Mutating a nanobody against a Lautropia TfoX N-terminal domain-containing protein

The surface this nanobody covers on its target, a TfoX N-terminal domain-containing protein from Lautropia, is made mostly of beta strands and their connecting loops. It presents aromatic and aliphatic side chains alongside a few basic ones. All the structures and binding effects here are computed rather than measured.

Target sequence: MLGRMAYDETLAQRIRERLAGIPSLREVKMFGGLSFMVDGHIVAFASRSGDMMVRCPPEDEERLLAEAGGTAQPARIGNRKQQQKTTGWITVRADALTEPVFDRWLDIALDYNQRP

Starting nanobody sequence: QVQLQESGGGLVQAGGSLRLSCTTSGFTKQILALSWFRQAPGEEREFVGAISVDFGLIDYADSVKGRFTISRDNAKNTFYLQMNSLKTEDTAVYYCAAEKTDTSDEIEYDDASYWGQGTQVTVSS

The predicted pose of the binder on its target:
Amino acid sequence: MLGRMAYDETLAQRIRERLAGIPSLREVKMFGGLSFMVDGHIVAFASRSGDMMVRCPPEDEERLLAEAGGTAQPARIGNRKQQQKTTGWITVRADALTEPVFDRWLDIALDYNQRP
Amino acid sequence: QVQLQESGGGLVQAGGSLRLSCTTSGFTKQILALSWFRQAPGEEREFVGAISVDFGLIDYADSVKGRFTISRDNAKNTFYLQMNSLKTEDTAVYYCAAEKTDTSDEIEYDDASYWGQGTQVTVSS
């Protein structure tokens, strides 16, 4: 049953606290995780596994992944055999979510989300 | 203004394959998920699977895992249900649906905001 699975509550709380001052913030449960929406767009997602998915500029995705040095990977979307090249979504591994890594990725997502 | 149109249904022998299409139009940024449902005669509508619009996470009902695959072609505004290894119990009208969440704190697949008219799939033994 979709929607009955628990997302990582510790990660969700970290994101919630980081975003708490944003008036438009909405939290939406979906796909076994928790989406954080700002101005009607999803900026971050706390997955069941504790990985964090974040929005990034699609044109910067390759560069950002290279700079991450293995702490992040492209979001896996759809069938593995039909994996897309770039989507503008990054998965940051749970075991790599130190405070600086966490803050940097959320800053990237929020900055992109605020562009006109 | 959101419109969903299913196609690709038909008659197929057990063990066969069929691909359903759902053409979408009029989407707003409030549409968060696309899903497939099915309903056999005399039964309640059953969730088959869903894909998130923004980042493509996919969930399947246990009864179809490993046999059915959901995919999406953004360029064609179409999302698909590839059904393999079909069984007679897969016989149903299949519906695509779109979920929006403008006030809810959870996506509710059974209470989808928009529905297609359905396409019949019949699996003969």

Numbering is sequential along each chain, with no antibody scheme. At the start, the binder's CDR2 lies against target Phe31, Phe45 and Trp89, CDR3 follows the strand from Arg26 to Met30, and CDR1 reaches Met30, Phe31, Met37 and His41.

We begin with serine in place of binder Asp54 and arginine in place of Asp59. Asp54 rests against target Trp89 and hydrogen-bonds to it through its backbone, while Asp59 contacts target Phe31. All told, this variant is predicted to bind far more weakly. No reliable complex emerges, so the loss cannot be traced to either mutation.

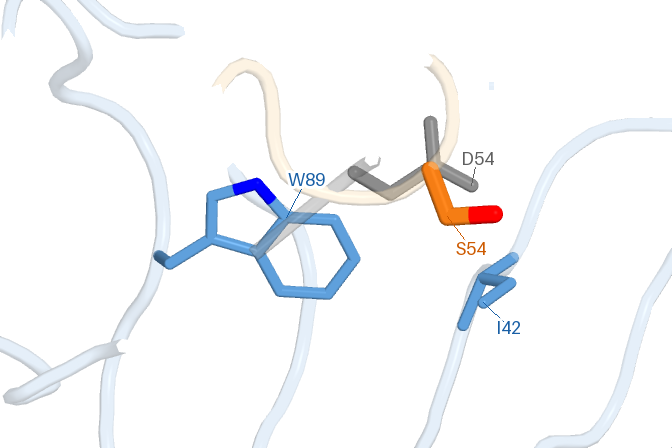
Serine in place of binder Asp54 near target Ile42 and Trp89, with the old side chain gray, the new one orange and target residues blue. Here and below, any dashes link polar atoms that lie close in one sampled model; the text counts only contacts that most of the models share.

Round two puts serine in place of Leu32, which lies against target Met30 and Met37. The short version: likely much worse binding. The model settles on no clear arrangement, but a small hydroxyl is probably a poor substitute for leucine against two greasy methionines.

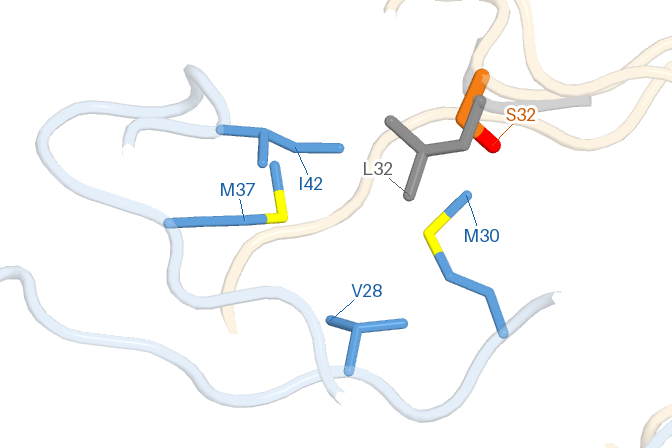
Serine in place of Leu32, overlaid on the earlier pose, with target Val28, Met30, Met37 and Ile42.

Next come tyrosine in place of Ser52, asparagine in place of Asp54 and glutamate in place of Asp59. Ser52 and Asp59 both touch target Phe31, and Asp54 meets target Trp89. In this variant, the binder's predicted hold is far weaker. Its placement is uncertain. Tyrosine may crowd Phe31, though any of the three could be responsible.

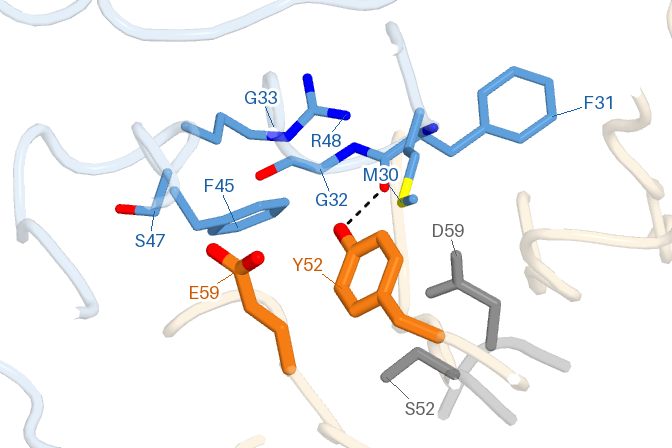
Tyrosine in place of Ser52 and glutamate in place of Asp59, near target Met30, Phe31 and Phe45.

Round four tries tyrosine in place of Phe55, isoleucine in place of Thr101 and arginine in place of Asp102. Phe55 sits among target Ile42, Phe45, Met53 and Trp89. Thr101 touches target Val28 and bonds through its backbone to target Arg26, which Asp102 only grazes. Relative to the starting design, computed affinity is sharply lowered. There is no dependable geometry to inspect, but a hydroxyl in a hydrophobic patch and a positive charge near Arg26 are both plausible costs.

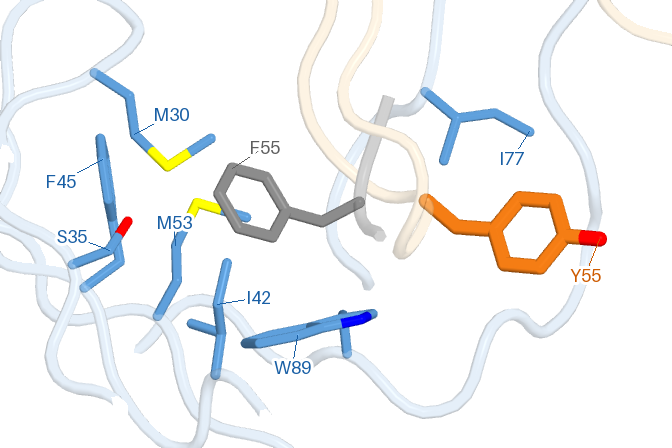
Tyrosine in place of Phe55, among target Ile42, Phe45, Met53 and Trp89.

Round five pairs alanine in place of Ser104 with glutamate in place of Ile107. The Ser104 backbone bonds to target Arg26, while Ile107 pairs backbones with target Lys29 and leans on target Met30. The complex is predicted to hold far less tightly. It has no trustworthy structure; I suspect the charge beside Met30, though this round cannot separate the two mutations.

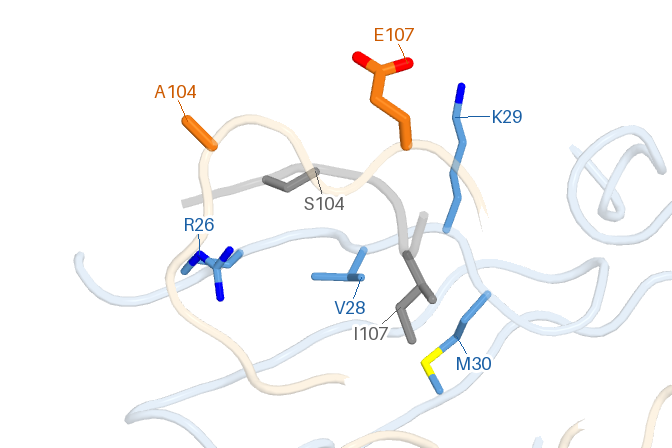
Glutamate in place of Ile107 and alanine in place of Ser104, overlaid on the earlier pose, with target Arg26, Lys29 and Met30.

Round six puts valine in place of Ile107, at that same contact with target Lys29 and Met30. Modelled binding is on par with the starting design, still the best design so far. Valine keeps both the backbone bond and the packing, suggesting that a smaller branched hydrocarbon suffices.

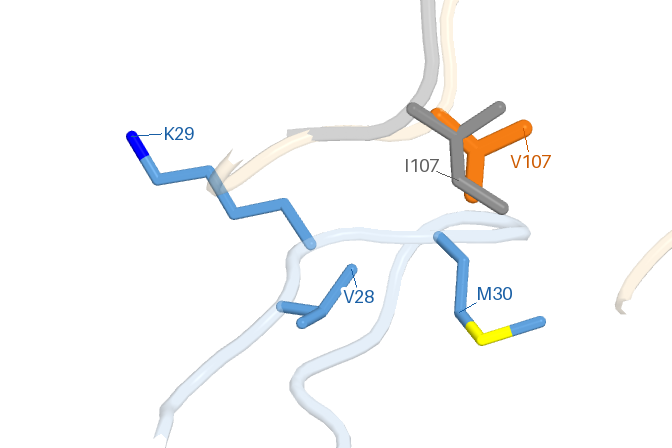
Valine in place of Ile107, beside target Val28, Lys29 and Met30.

Round seven brings valine in place of Ala33, isoleucine in place of Phe55 and lysine in place of Thr101. On the target, the old residues meet Phe31, the patch around Phe45, and Arg26 and Val28, respectively. All told, this variant is predicted to bind more strongly, and all three mutations carry forward.

Val33 stays on target Phe31, and Ile55 keeps target Ile42, Phe45 and Trp89 but not Met53. Lys101 retains the Arg26 bond and adds a hydrogen bond to the backbone of target Gly40. Elsewhere, binder Ile107 gains target Val28, while packing is lost between binder Lys29 and target His41, and between binder Asp54 and target Trp89. Lysine's reach may help, but no mutation can take the credit alone.

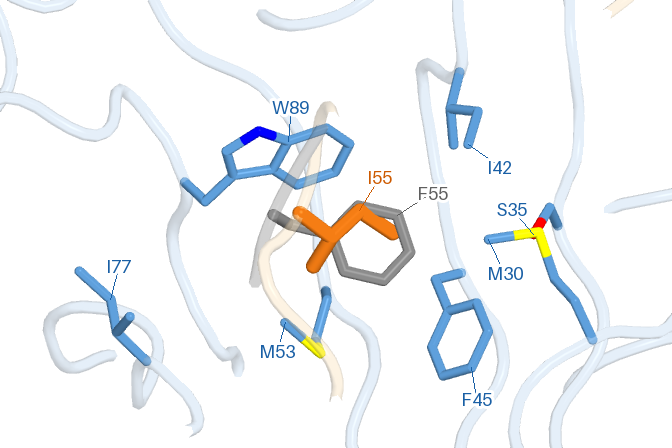
Isoleucine in place of Phe55, among target Ile42, Phe45, Met53 and Trp89.

Round eight tries arginine in place of Asp105, whose backbone pairs with that of target Lys29. The short version: likely no change in predicted binding, and aspartate stays. Arg105 makes no lasting contact, but binder Glu106 gains a salt bridge to target Lys29, which may compensate.

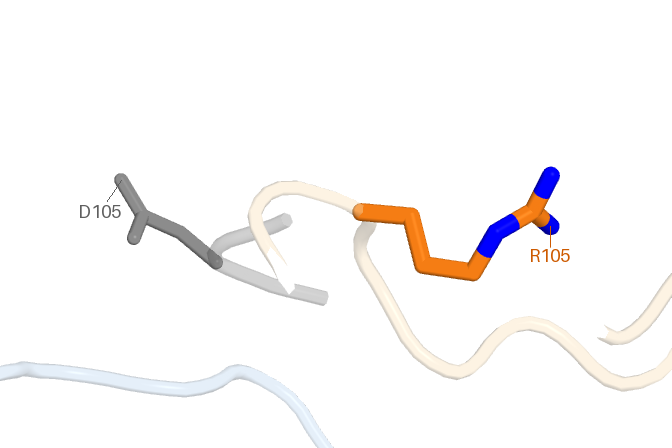
Arginine in place of Asp105, with the old binder overlaid on the new pose and no target residue near enough to draw.

Round nine puts arginine in place of Asp54, which still has its backbone bond to target Trp89. Here the binder's computed hold is far weaker, with no convincing docked arrangement. Every variant so far that removes this acid has fared badly, hinting that the negative charge matters.

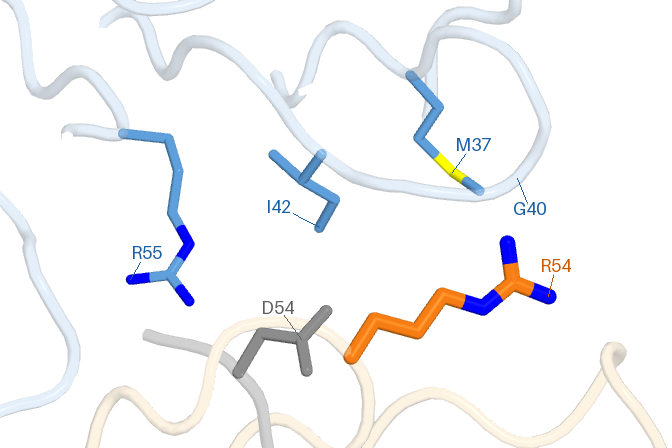
Arginine in place of Asp54, near target Met37, Gly40, Ile42 and Arg55.

Consider next phenylalanine in place of Ser52, valine in place of Ile55 and methionine in place of Asp59. Ser52 and Asp59 adjoin target Phe31, and Ile55 covers target Ile42, Phe45 and Trp89. Relative to the best design so far, expected affinity is greatly lowered. The binding mode is unresolved. Crowding at position 52 would fit round three as well, but neither round isolates it.

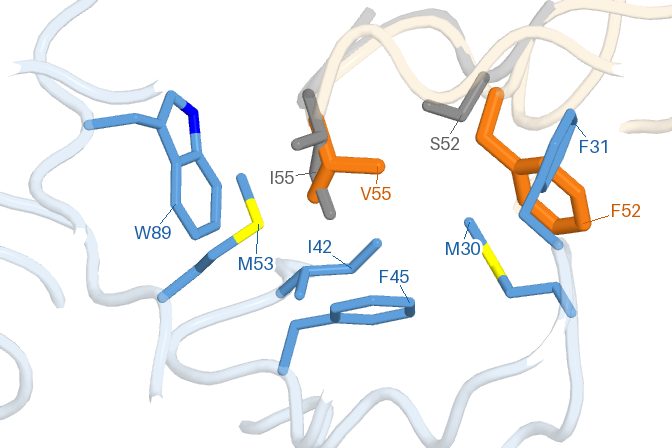
Valine in place of Ile55 and phenylalanine in place of Ser52, overlaid on the earlier pose, with target Phe31, Ile42, Phe45 and Trp89.

Round eleven tests alanine in place of Ser104 alone, at the backbone contact with target Arg26. The modelled complex holds more tightly than the best design so far, and alanine is kept. The same bond persists, so the contacts do not explain the gain. The result does point to Glu107 as the likely trouble in round five.

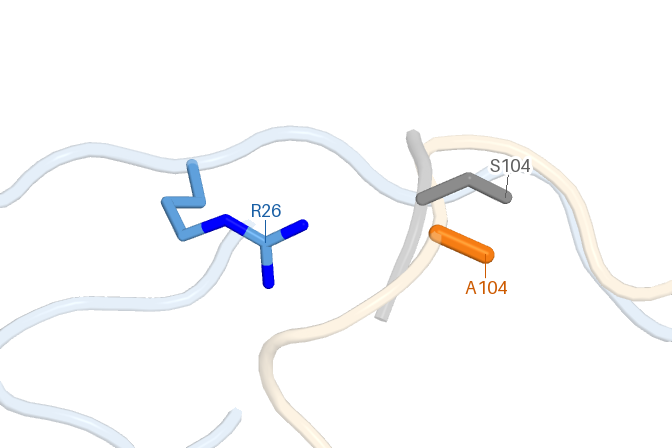
Alanine in place of Ser104, beside target Arg26.

Round twelve puts glutamate in place of Asp54, the backbone partner of target Trp89. Predicted binding is stronger, making this the best design so far. Glu54 keeps that bond, lies against and hydrogen-bonds to target His41, and bonds to the backbone of target Ile42. One extra methylene apparently brings the carboxylate within reach of these partners.

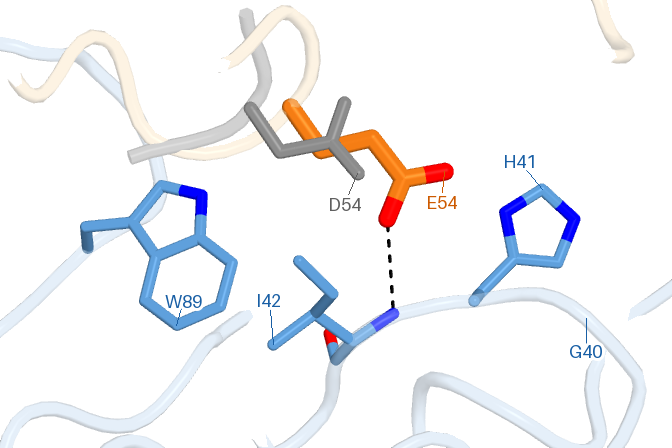
Glutamate in place of Asp54, with target Gly40, His41, Ile42 and Trp89.

Round thirteen combines lysine in place of Glu54, leucine in place of Gly56 and valine in place of Tyr109. Glu54 holds the network just described, Gly56 brushes target Ile77 and Thr86, and Tyr109 skims target Leu2 and Phe31. All told, this variant is expected to bind far more weakly. It cannot be placed reliably. Charge reversal would fit the earlier losses at position 54, though the other mutations may contribute.

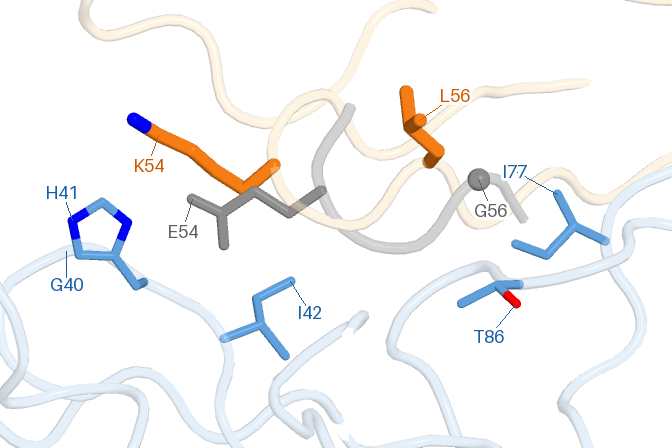
Lysine in place of Glu54 and leucine in place of Gly56, near target His41, Ile42, Ile77 and Thr86.

Round fourteen tries aspartate in place of Glu108, which rests on target Leu2. The short version: no predicted change, and glutamate stays. The shorter side chain has no steady partner, so the Leu2 contact probably contributes little.

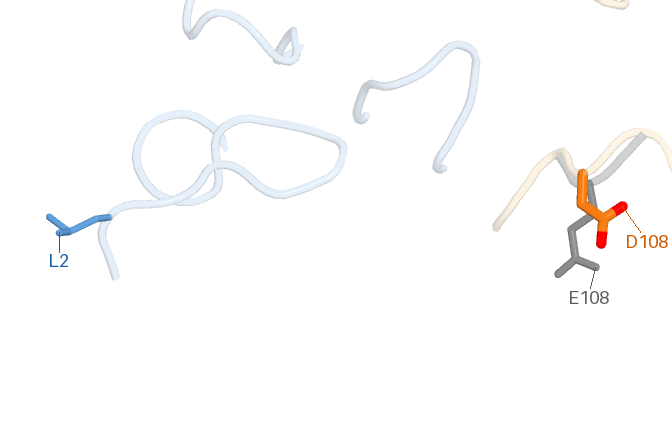
Aspartate in place of Glu108, near target Leu2.

Round fifteen pairs proline in place of Gly56 with arginine in place of Asp105. Gly56 scarcely reaches target Ile77 and Thr86, while Asp105 by now has a salt bridge to target Arg26 besides its backbone bond to target Lys29. In this variant, the binder's predicted hold is stronger, and both mutations are kept.

Pro56 nestles among target Met53, Ala75, Ile77, Thr87 and Trp89, and binder Ile51 now meets Ile77 too. Arg105 keeps the backbone bond without the salt bridge, and binder Ile55 loses a backbone bond to target Thr86. Since Arg105 alone was neutral in an earlier design, proline is the likelier source of the gain, perhaps by filling a hollow and stiffening the loop.

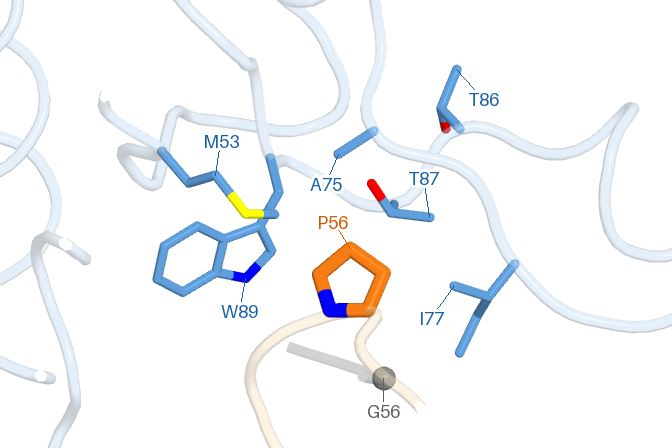
Proline in place of Gly56, among target Met53, Ala75, Ile77, Thr87 and Trp89.

This is the best design overall, predicted to bind far better than the start and with a confidently modelled interface. It carries Val33, Glu54, Ile55, Pro56, Lys101, Ala104 and Arg105.

Final sequence: QVQLQESGGGLVQAGGSLRLSCTTSGFTKQILVLSWFRQAPGEEREFVGAISVEIPLIDYADSVKGRFTISRDNAKNTFYLQMNSLKTEDTAVYYCAAEKKDTAREIEYDDASYWGQGTQVTVSS

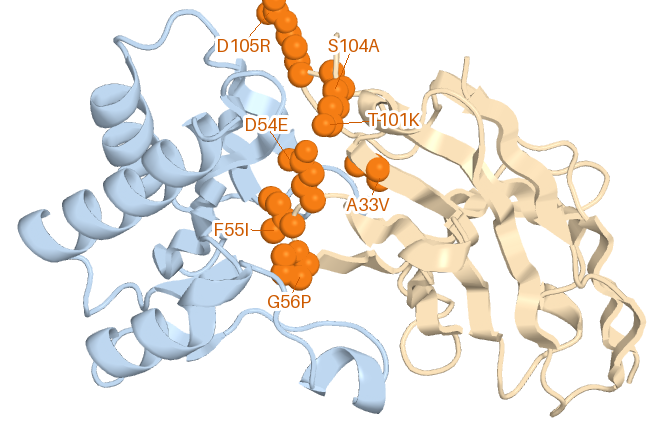
The whole final complex, with the target pale blue, the binder pale orange and side chains that differ from the start as orange spheres.

Against this target, the predictions favor a CDR2 with glutamate at 54 to reach target His41 and Ile42, followed by hydrophobic Ile55, Pro56 and Leu57 over target Phe45, Met53 and Trp89. They favor leucine at binder position 32 against target Met30, and retain compact residues at 33, 50 and 52 around target Phe31. CDR3 holds the target's Arg26 to Met30 strand largely through backbone bonds, with lysine at 101, alanine at 104 and isoleucine or valine at 107, while 105 and 108 tolerate some change. The clearest things to avoid are serine at 32 and arginine at 54. With less certainty, since they appear only in combinations, the predictions also disfavor other nonacidic residues at 54, aromatics at 52, replacement of Asp59 and an acid at 107.